# Walking a minibinder across DNA polymerase subunit beta

The target is bacterial DNA polymerase subunit beta.

Target sequence: MDVSAETLISQLRQHAPVCSERFGVHSLRLFGSWARGTATSSSDVDLLVAFDGPATARRFYGLQLFLEDLLQQPVDLVTEQALRQELRPAVEADAIPL

Starting minibinder sequence: SRRKLRRIRRIIDEIIDVLMPNDPDAADQVIALLNKIIDLLPPSDPLAVYAREMKKIVPSAFGDDYDEEQHERYFYLTSRFQRLLRKLMQ

Predicted complex (target, then binder):
């Protein structure tokens, strides 16, 4: 049985306190195929993150690894600061706050 | 080949392991590991292009010339690399 977008969003929201406490996540937003409802079982989970302080390698990769283990799906993690320049309206329009 | 892509995946995972402790020697280790990836690929391969871009900014991202913008750009480049690698391995 494939994971539904609703189940994935629920798991992310349920674990938001862990993301904040362990990794300093200030905000986390889902975008891409999972947010649009077009994801397949092989689709990356596209996430935008903002941290409450520096985006250290421990925070960034620690979060990525934690979420991949939680979701059993590949996670494509991008900071909002890095994305703002090349980004753009399309990604922001898809984003679902978690 | 799939064997080569699995080797590259292991090297990327090793780079991540090197970066997480915030060791002062991390930058030199990361450069060495990126060179291994570059050596495995044709120069025009998109994975090699990403790896060279990552290598170019390592001193600014993690070394003595630290720049927060390049630090975050390195994570972006790694994410693009990982995404492409996963697509190729499907």
């Amino acid at each position: 049985m494939d994971v539904s977008a609703e189940t994935l969003i629920s798991q992310l929201r349920q674990h938001a306190p862990v993301c904040s406490e362990r990794f300093g996540v200030h905000s986390l937003r889902l975008f891409g195929s999972w947010a649009r409802g077009t994801a397949t079982s092989s689709s990356d989970v596209d996430l935008l993150v903002a941290f409450d302080g520096p985006a250290t390698a421990r925070r960034f990769y620690g979060l990525q690894l934690f979420l991949e283990d939680l979701l059993q799906q590949p996670v494509d993690l991008v900071t909002e600061q890095a994305l703002r320049q090349e980004l753009r309206p399309a990604v922001e329009a898809d984003a679902i706050p978690l | 080949s799939r064997r080569k892509l699995r080797r590259i995946r292991r090297i990327i995972d090793e780079i991540i392991d090197v970066l997480m402790p915030n060791d002062p020697d991390a930058a030199d280790q990361v450069i060495a590991l990126l060179n291994k990836i570059i050596d495995l690929l044709p120069p025009s391969d998109p994975l090699a292009v990403y790896a060279r871009e990552m290598k170019k900014i390592v001193p600014s991202a993690f070394g003595d010339d630290y720049d927060e913008e390049q630090h975050e750009r390195y994570f972006y480049l790694t994410s693009r690399f990982q995404r492409l690698l996963r697509k190729l391995m499907q």

Nothing here was measured in an experiment: the structures and the effects on binding are all computational predictions.

## R73S

The first mutant, R73S, was expected to reduce affinity. Arg73 sits on helix 4 of the binder, and neither it nor the shorter, uncharged Ser73 held a lasting contact with the target. The one recorded change was next door, where the binder's Glu72 lost its contact with target Ala55. That may have contributed, but the contacts do not really explain the result. The starting design remained the working design.

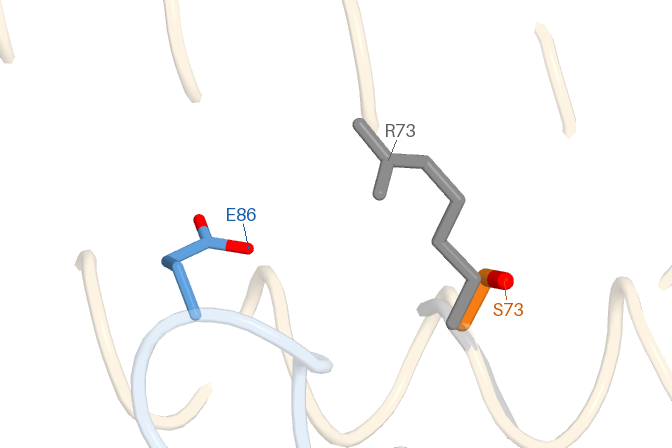
Close-up of R73S, with the old side chain in gray, the new one in orange and target residue Glu86 in blue. These views use one predicted model apiece and draw its polar contacts as dashes; only those that persist from model to model count as bonds in the text.

## F75I

F75I, also on helix 4, was expected to reduce affinity. In the working design, Phe75 lay against the target's Ala55 and Thr56, in a loop, and Ala57, Phe60 and Tyr61, in a helix. Ile75 kept only Phe60. Binder Tyr76 gained a contact with target Ala82, while Glu72 again lost Ala55. A likely reason is that isoleucine, though hydrophobic, lacks the flat aromatic ring that suits this partly aromatic surface. The substitution was not carried forward.

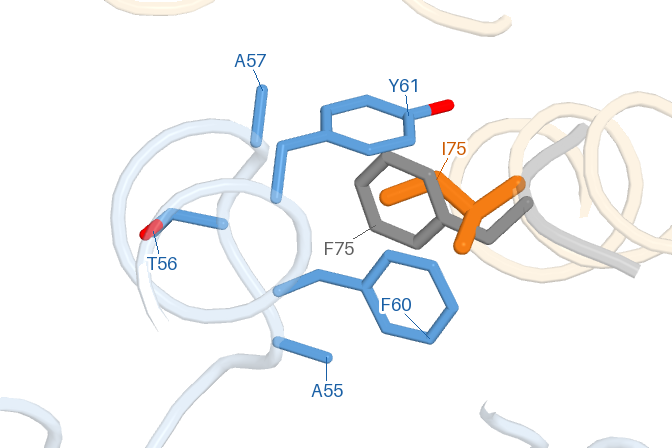
Close-up of F75I, with target residues Ala55, Thr56, Ala57, Phe60 and Tyr61.

## R73Y/L84A

This double mutant returned to position 73 and added a second helix 4 substitution, L84A. Together they were expected to enhance affinity. Neither Arg73 nor Leu84 had a lasting contact with the target, and neither Tyr73 nor Ala84 formed one, so the contacts leave the gain unexplained. Because the two changes were made together, the credit cannot be divided between them. R73Y/L84A became the new working design, and both substitutions were present in every later mutant.

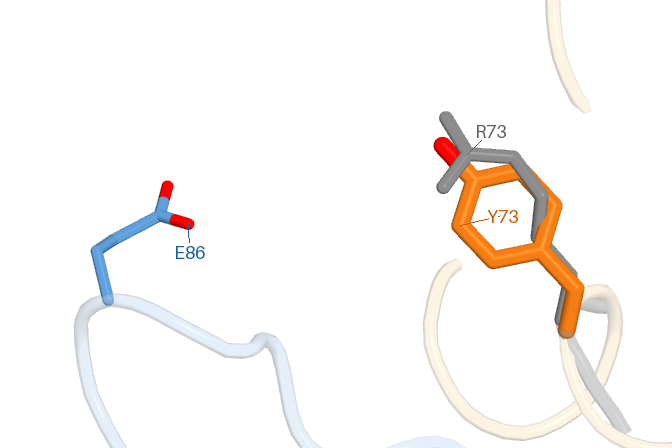
Close-up of R73Y, with target residue Glu86.

## Y76F

Y76F was expected to reduce affinity. Tyr76, on helix 4, rested against Arg84 in a target loop. Phe76 kept that contact and added one with Val78, on a target strand, so the contact list alone does not account for the loss. The substitution removes just one polar hydroxyl group, which suggests that this group was useful here, although no hydrogen bond was recorded for it. The working design was unchanged.

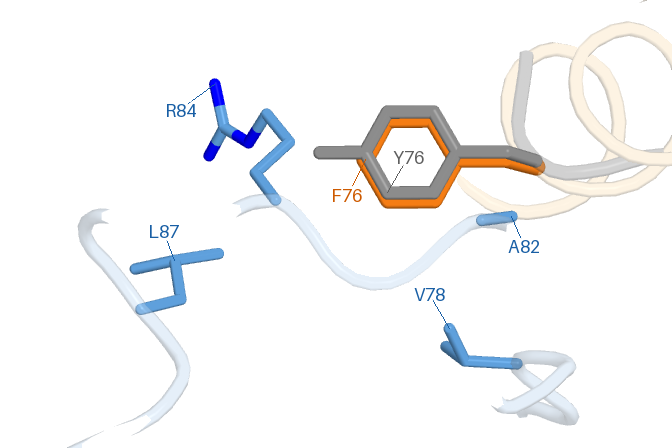
Close-up of Y76F, with target residues Val78, Ala82, Arg84 and Leu87.

## E72N

E72N was expected to reduce affinity strongly. On helix 4, Glu72 touched the target's Ala55, Thr79 and Gln81 and hydrogen-bonded to Thr79. Asn72 kept that hydrogen bond and gained another to Gln81, but lost contact with Ala55. On helix 1, binder Met20 also lost its contact with target Tyr61. Asparagine is shorter than glutamate and carries no charge, so the new hydrogen bond probably did not make up for what was lost. Glu72 stayed.

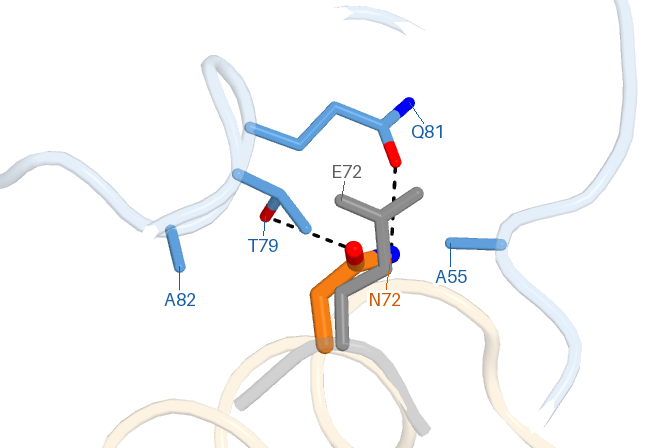
Close-up of E72N, with target residues Ala55, Thr79, Gln81 and Ala82.

## E72K

E72K, at the same position, was also expected to reduce affinity strongly. The substitution replaces Glu72's negative charge with a positive one. The model could not place the mutant reliably against the target, so there are no new contacts to interpret. The simplest inference is that a positive charge is poorly suited to this spot. The working design again kept Glu72.

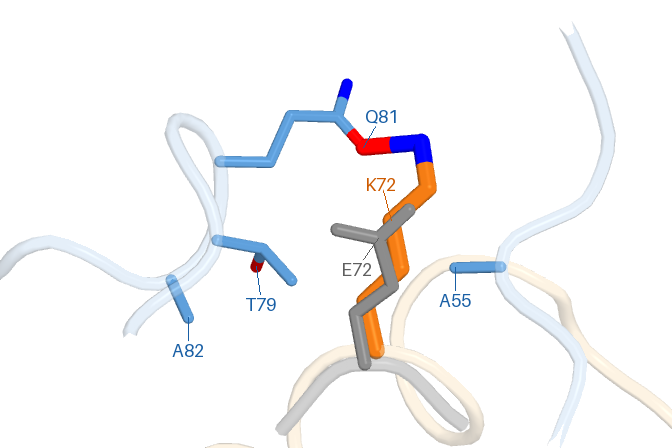
Close-up of E72K, with target residues Ala55, Thr79, Gln81 and Ala82.

## L19R

L19R moved to helix 1 and was expected to reduce affinity strongly. Leu19 made only light contact with Ala57 and Tyr61 on the target helix. With Arg19, the predicted placement of the binder became unreliable, so its contacts cannot be read. A long, charged side chain probably fits badly where a hydrophobic one had been, even at the margin of the interface. Leu19 was retained.

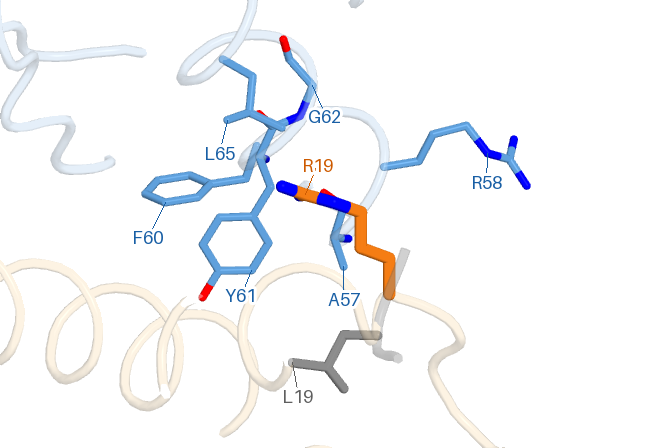
Close-up of L19R, laid onto the earlier design's pose, with target residues Ala57, Arg58, Phe60, Tyr61, Gly62 and Leu65.

## E72Q/R86Y

This mutant combined two helix 4 substitutions, E72Q and R86Y, and was expected to reduce affinity strongly. Gln72 hydrogen-bonded to target Thr79 and Gln81 but lost Ala55. Arg86 had formed a salt bridge with Asp44 and touched Pro74, both in target loops; Tyr86 kept only Pro74. Both substitutions removed a charge, and the lost salt bridge is a plausible part of the cost. The shares of the two cannot be separated. Neither was carried forward.

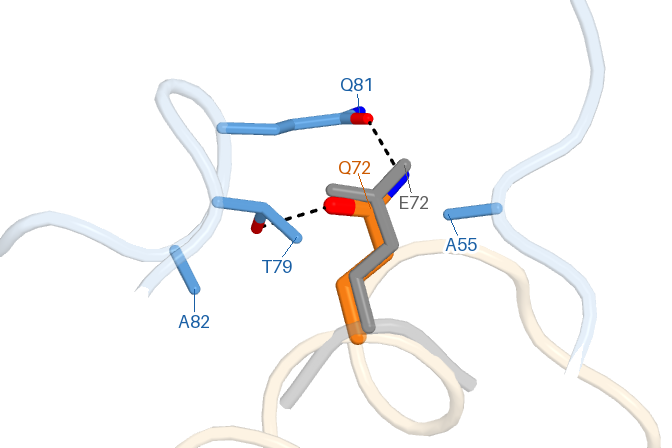
Close-up of E72Q, with target residues Ala55, Thr79, Gln81 and Ala82.

## T78S

T78S was expected to enhance affinity. Thr78, on helix 4, both touched and hydrogen-bonded to target Tyr61. Ser78 kept the hydrogen bond but not the broader contact. Elsewhere, Gln90 at the binder's end gained a hydrogen bond to the backbone of target Ser42. Perhaps the smaller side chain fits better beside Tyr61 while keeping its hydroxyl, though whether the gain at Gln90 follows from the substitution is unclear. T78S joined R73Y/L84A in the working design.

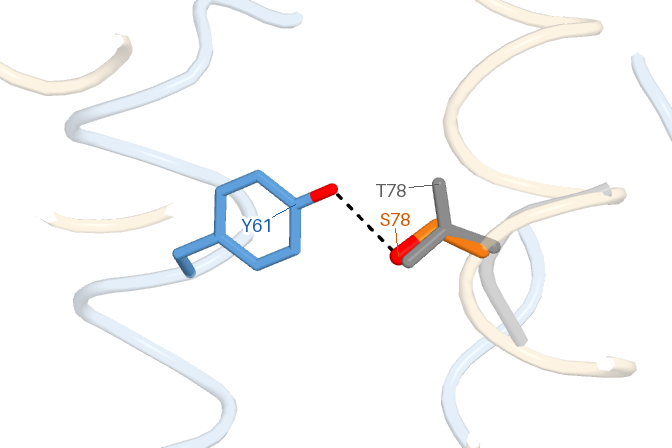
Close-up of T78S, with target residue Tyr61.

## M20K/E72D

This mutant paired M20K on helix 1 with E72D on helix 4 and was expected to reduce affinity. Lys20 held the same two target residues as Met20 had, Arg58 and Tyr61. Asp72, by contrast, had only faint contact with Ala55, Thr79, Gln81 and Ala82, and lost the hydrogen bond to Thr79. The weakened contacts point toward position 72, but this pair alone cannot settle the matter. The working design stayed as it was.

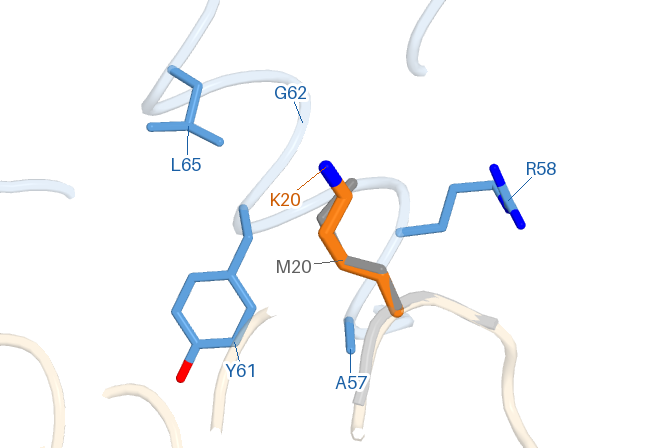
Close-up of M20K, with target residues Ala57, Arg58, Tyr61, Gly62 and Leu65.

## E72D

E72D on its own was expected to reduce affinity. Asp72 touched only target Gln81, giving up Ala55, Thr79 and the hydrogen bond to Thr79. Aspartate has the same negative charge as glutamate but a shorter side chain, so reach probably matters here as well as charge. This result shows that E72D is predicted to be harmful by itself, while leaving the effect of M20K open. Glu72 was kept.

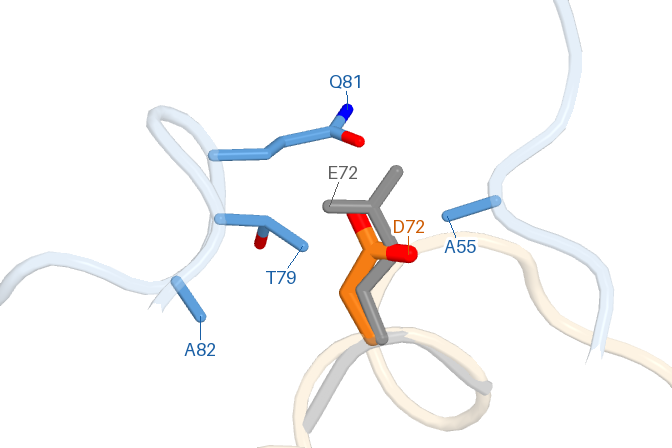
Close-up of E72D, with target residues Ala55, Thr79, Gln81 and Ala82.

## F75I, with Ser78 in place

F75I was tried again, now in the working design carrying T78S, and was once more expected to reduce affinity. Phe75 had touched target Thr56, Ala57, Phe60 and Tyr61; Ile75 kept only the last two. Binder Met20 gained Leu65 and Tyr76 gained Ala82, but Glu72 lost Ala55 and Gln81, and Ser79 lost its hydrogen bond to the backbone of Leu77. As before, losing the aromatic ring is the likeliest reason. Phe75 remained.

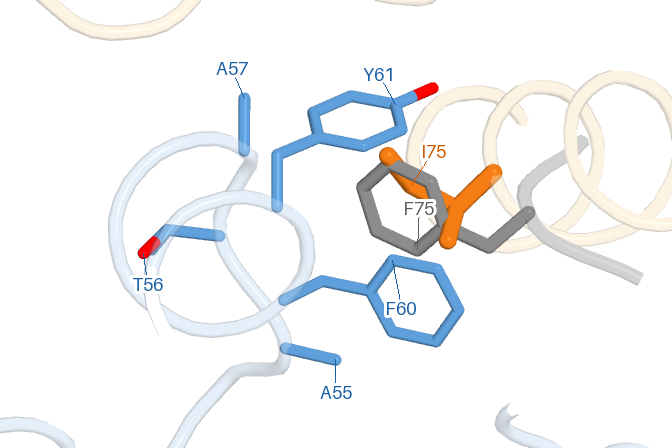
Close-up of F75I in the design carrying Ser78, with target residues Ala55, Thr56, Ala57, Phe60 and Tyr61.

## R80N

R80N was expected to reduce affinity. Arg80, on helix 4, formed a salt bridge with Asp76 on a target strand, whereas Asn80 had no lasting contact. Gln90's hydrogen bond to the backbone of Ser42 also disappeared. Asparagine is uncharged and cannot replace the salt bridge, which probably explains much of the loss. Arg80 was kept.

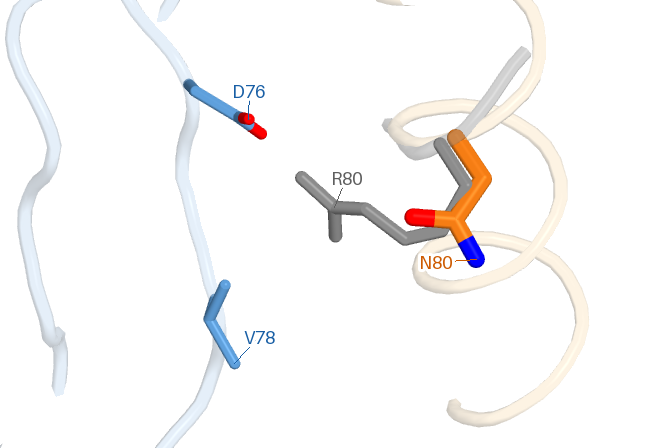
Close-up of R80N, with target residues Asp76 and Val78.

## E69N/F75N

This mutant joined two helix 4 substitutions, E69N and F75N, and was expected to reduce affinity strongly. Glu69 had only grazed target Gln81, while Asn69 hydrogen-bonded to it. Asn75 formed hydrogen bonds to Tyr61 and to the backbone of Ala55, but of Phe75's wider contacts it kept only Phe60. Polar contacts probably did not compensate for the missing aromatic surface, although the pair does not isolate either substitution. Neither was adopted.

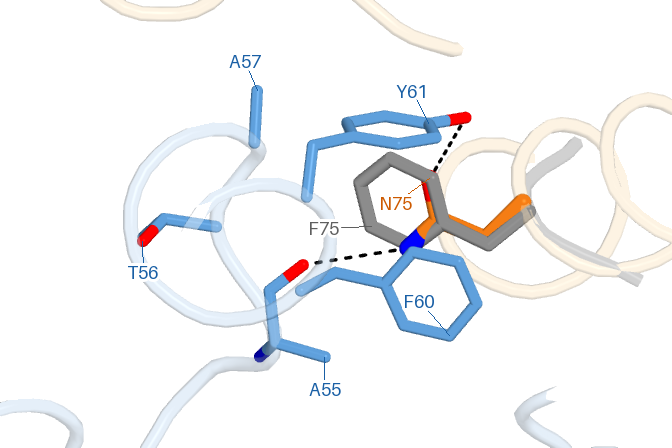
Close-up of F75N, with target residues Ala55, Thr56, Ala57, Phe60 and Tyr61.

## F75Y

F75Y was expected to leave affinity about the same. Tyr75 kept all of Phe75's contacts, with Thr56, Ala57, Phe60 and Tyr61, and added Ala55, along with hydrogen bonds to the backbones of Ala55 and Ala57. Retaining the aromatic ring probably preserved most of what this position offers, while the extra hydrogen bonds brought no clear predicted gain. With no improvement, the working design kept Phe75.

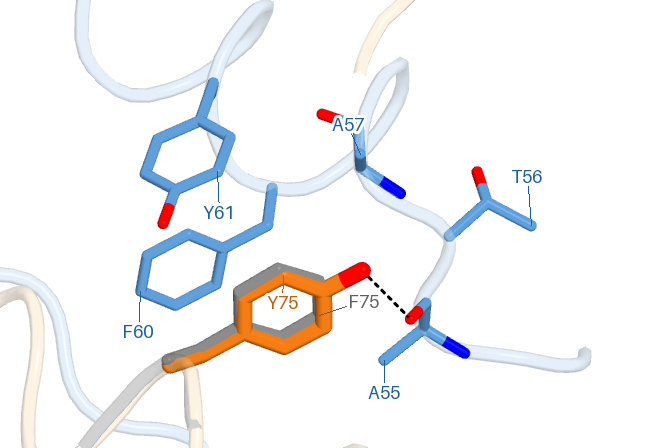
Close-up of F75Y, with target residues Ala55, Thr56, Ala57, Phe60 and Tyr61.

## Y76Q/R80W

The last mutant combined Y76Q and R80W on helix 4 and was expected to reduce affinity. Gln76 kept Val78, exchanged Arg84 for Ala82 and hydrogen-bonded to the backbone of Leu77. Trp80 touched Arg84 but gave up the salt bridge with Asp76. The hydrogen bonds from Gln82 to target Gln64 and from Gln90 to Ser42 were lost too. The missing salt bridge is a likely contributor, but the two substitutions cannot be judged separately.

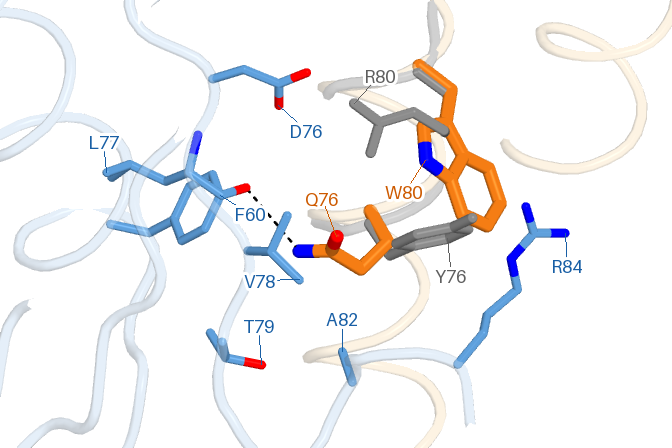
Close-up of Y76Q/R80W, with target residues Phe60, Asp76, Leu77, Val78, Thr79, Ala82 and Arg84.

## The final design

The best design was therefore the starting sequence with R73Y, T78S and L84A. Its overall affinity was expected to be greatly enhanced relative to the start.

Final design sequence: SRRKLRRIRRIIDEIIDVLMPNDPDAADQVIALLNKIIDLLPPSDPLAVYAREMKKIVPSAFGDDYDEEQHEYYFYLSSRFQRALRKLMQ

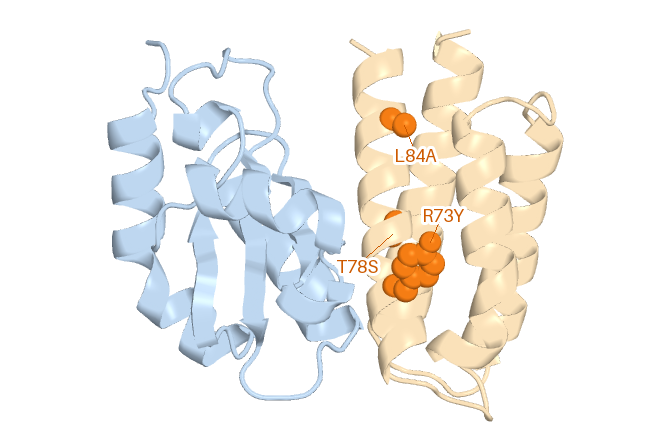
The whole final complex, with the target in pale blue, the binder in pale orange and the side chains that differ from the start as orange spheres.

## What this target wants from a binder

The predictions favor a binder whose helix 4 carries most of the interface, with support from helix 1. At position 75 they favor an aromatic side chain against Ala57, Phe60 and Tyr61: phenylalanine and tyrosine came out about equal, while isoleucine fell short twice. Asparagine there also did badly, though alongside E69N.

Position 72 favors glutamate, with both its negative charge and its length. Aspartate, asparagine and lysine were all predicted to be worse, as was glutamine when paired with R86Y. Position 80 favors arginine facing Asp76. Arg83 and Arg86 make similar salt bridges with the target's acidic residues, but Arg83 was never varied and Arg86 only together with E72Q.

At position 78, a small side chain with a hydroxyl is favored beside Tyr61, and serine was preferred to threonine. Tyrosine is favored over phenylalanine at position 76. Leu19 is best left hydrophobic, at least in preference to arginine, while the effect of lysine at position 20 remains unresolved. The gain from R73Y/L84A belongs to the pair and has no clear explanation in the contacts.

What to avoid, on these predictions, is removing the charge that faces Asp76, shortening or reversing the charge at position 72, or giving up the aromatic ring at position 75. New hydrogen bonds did not reliably make up for such losses.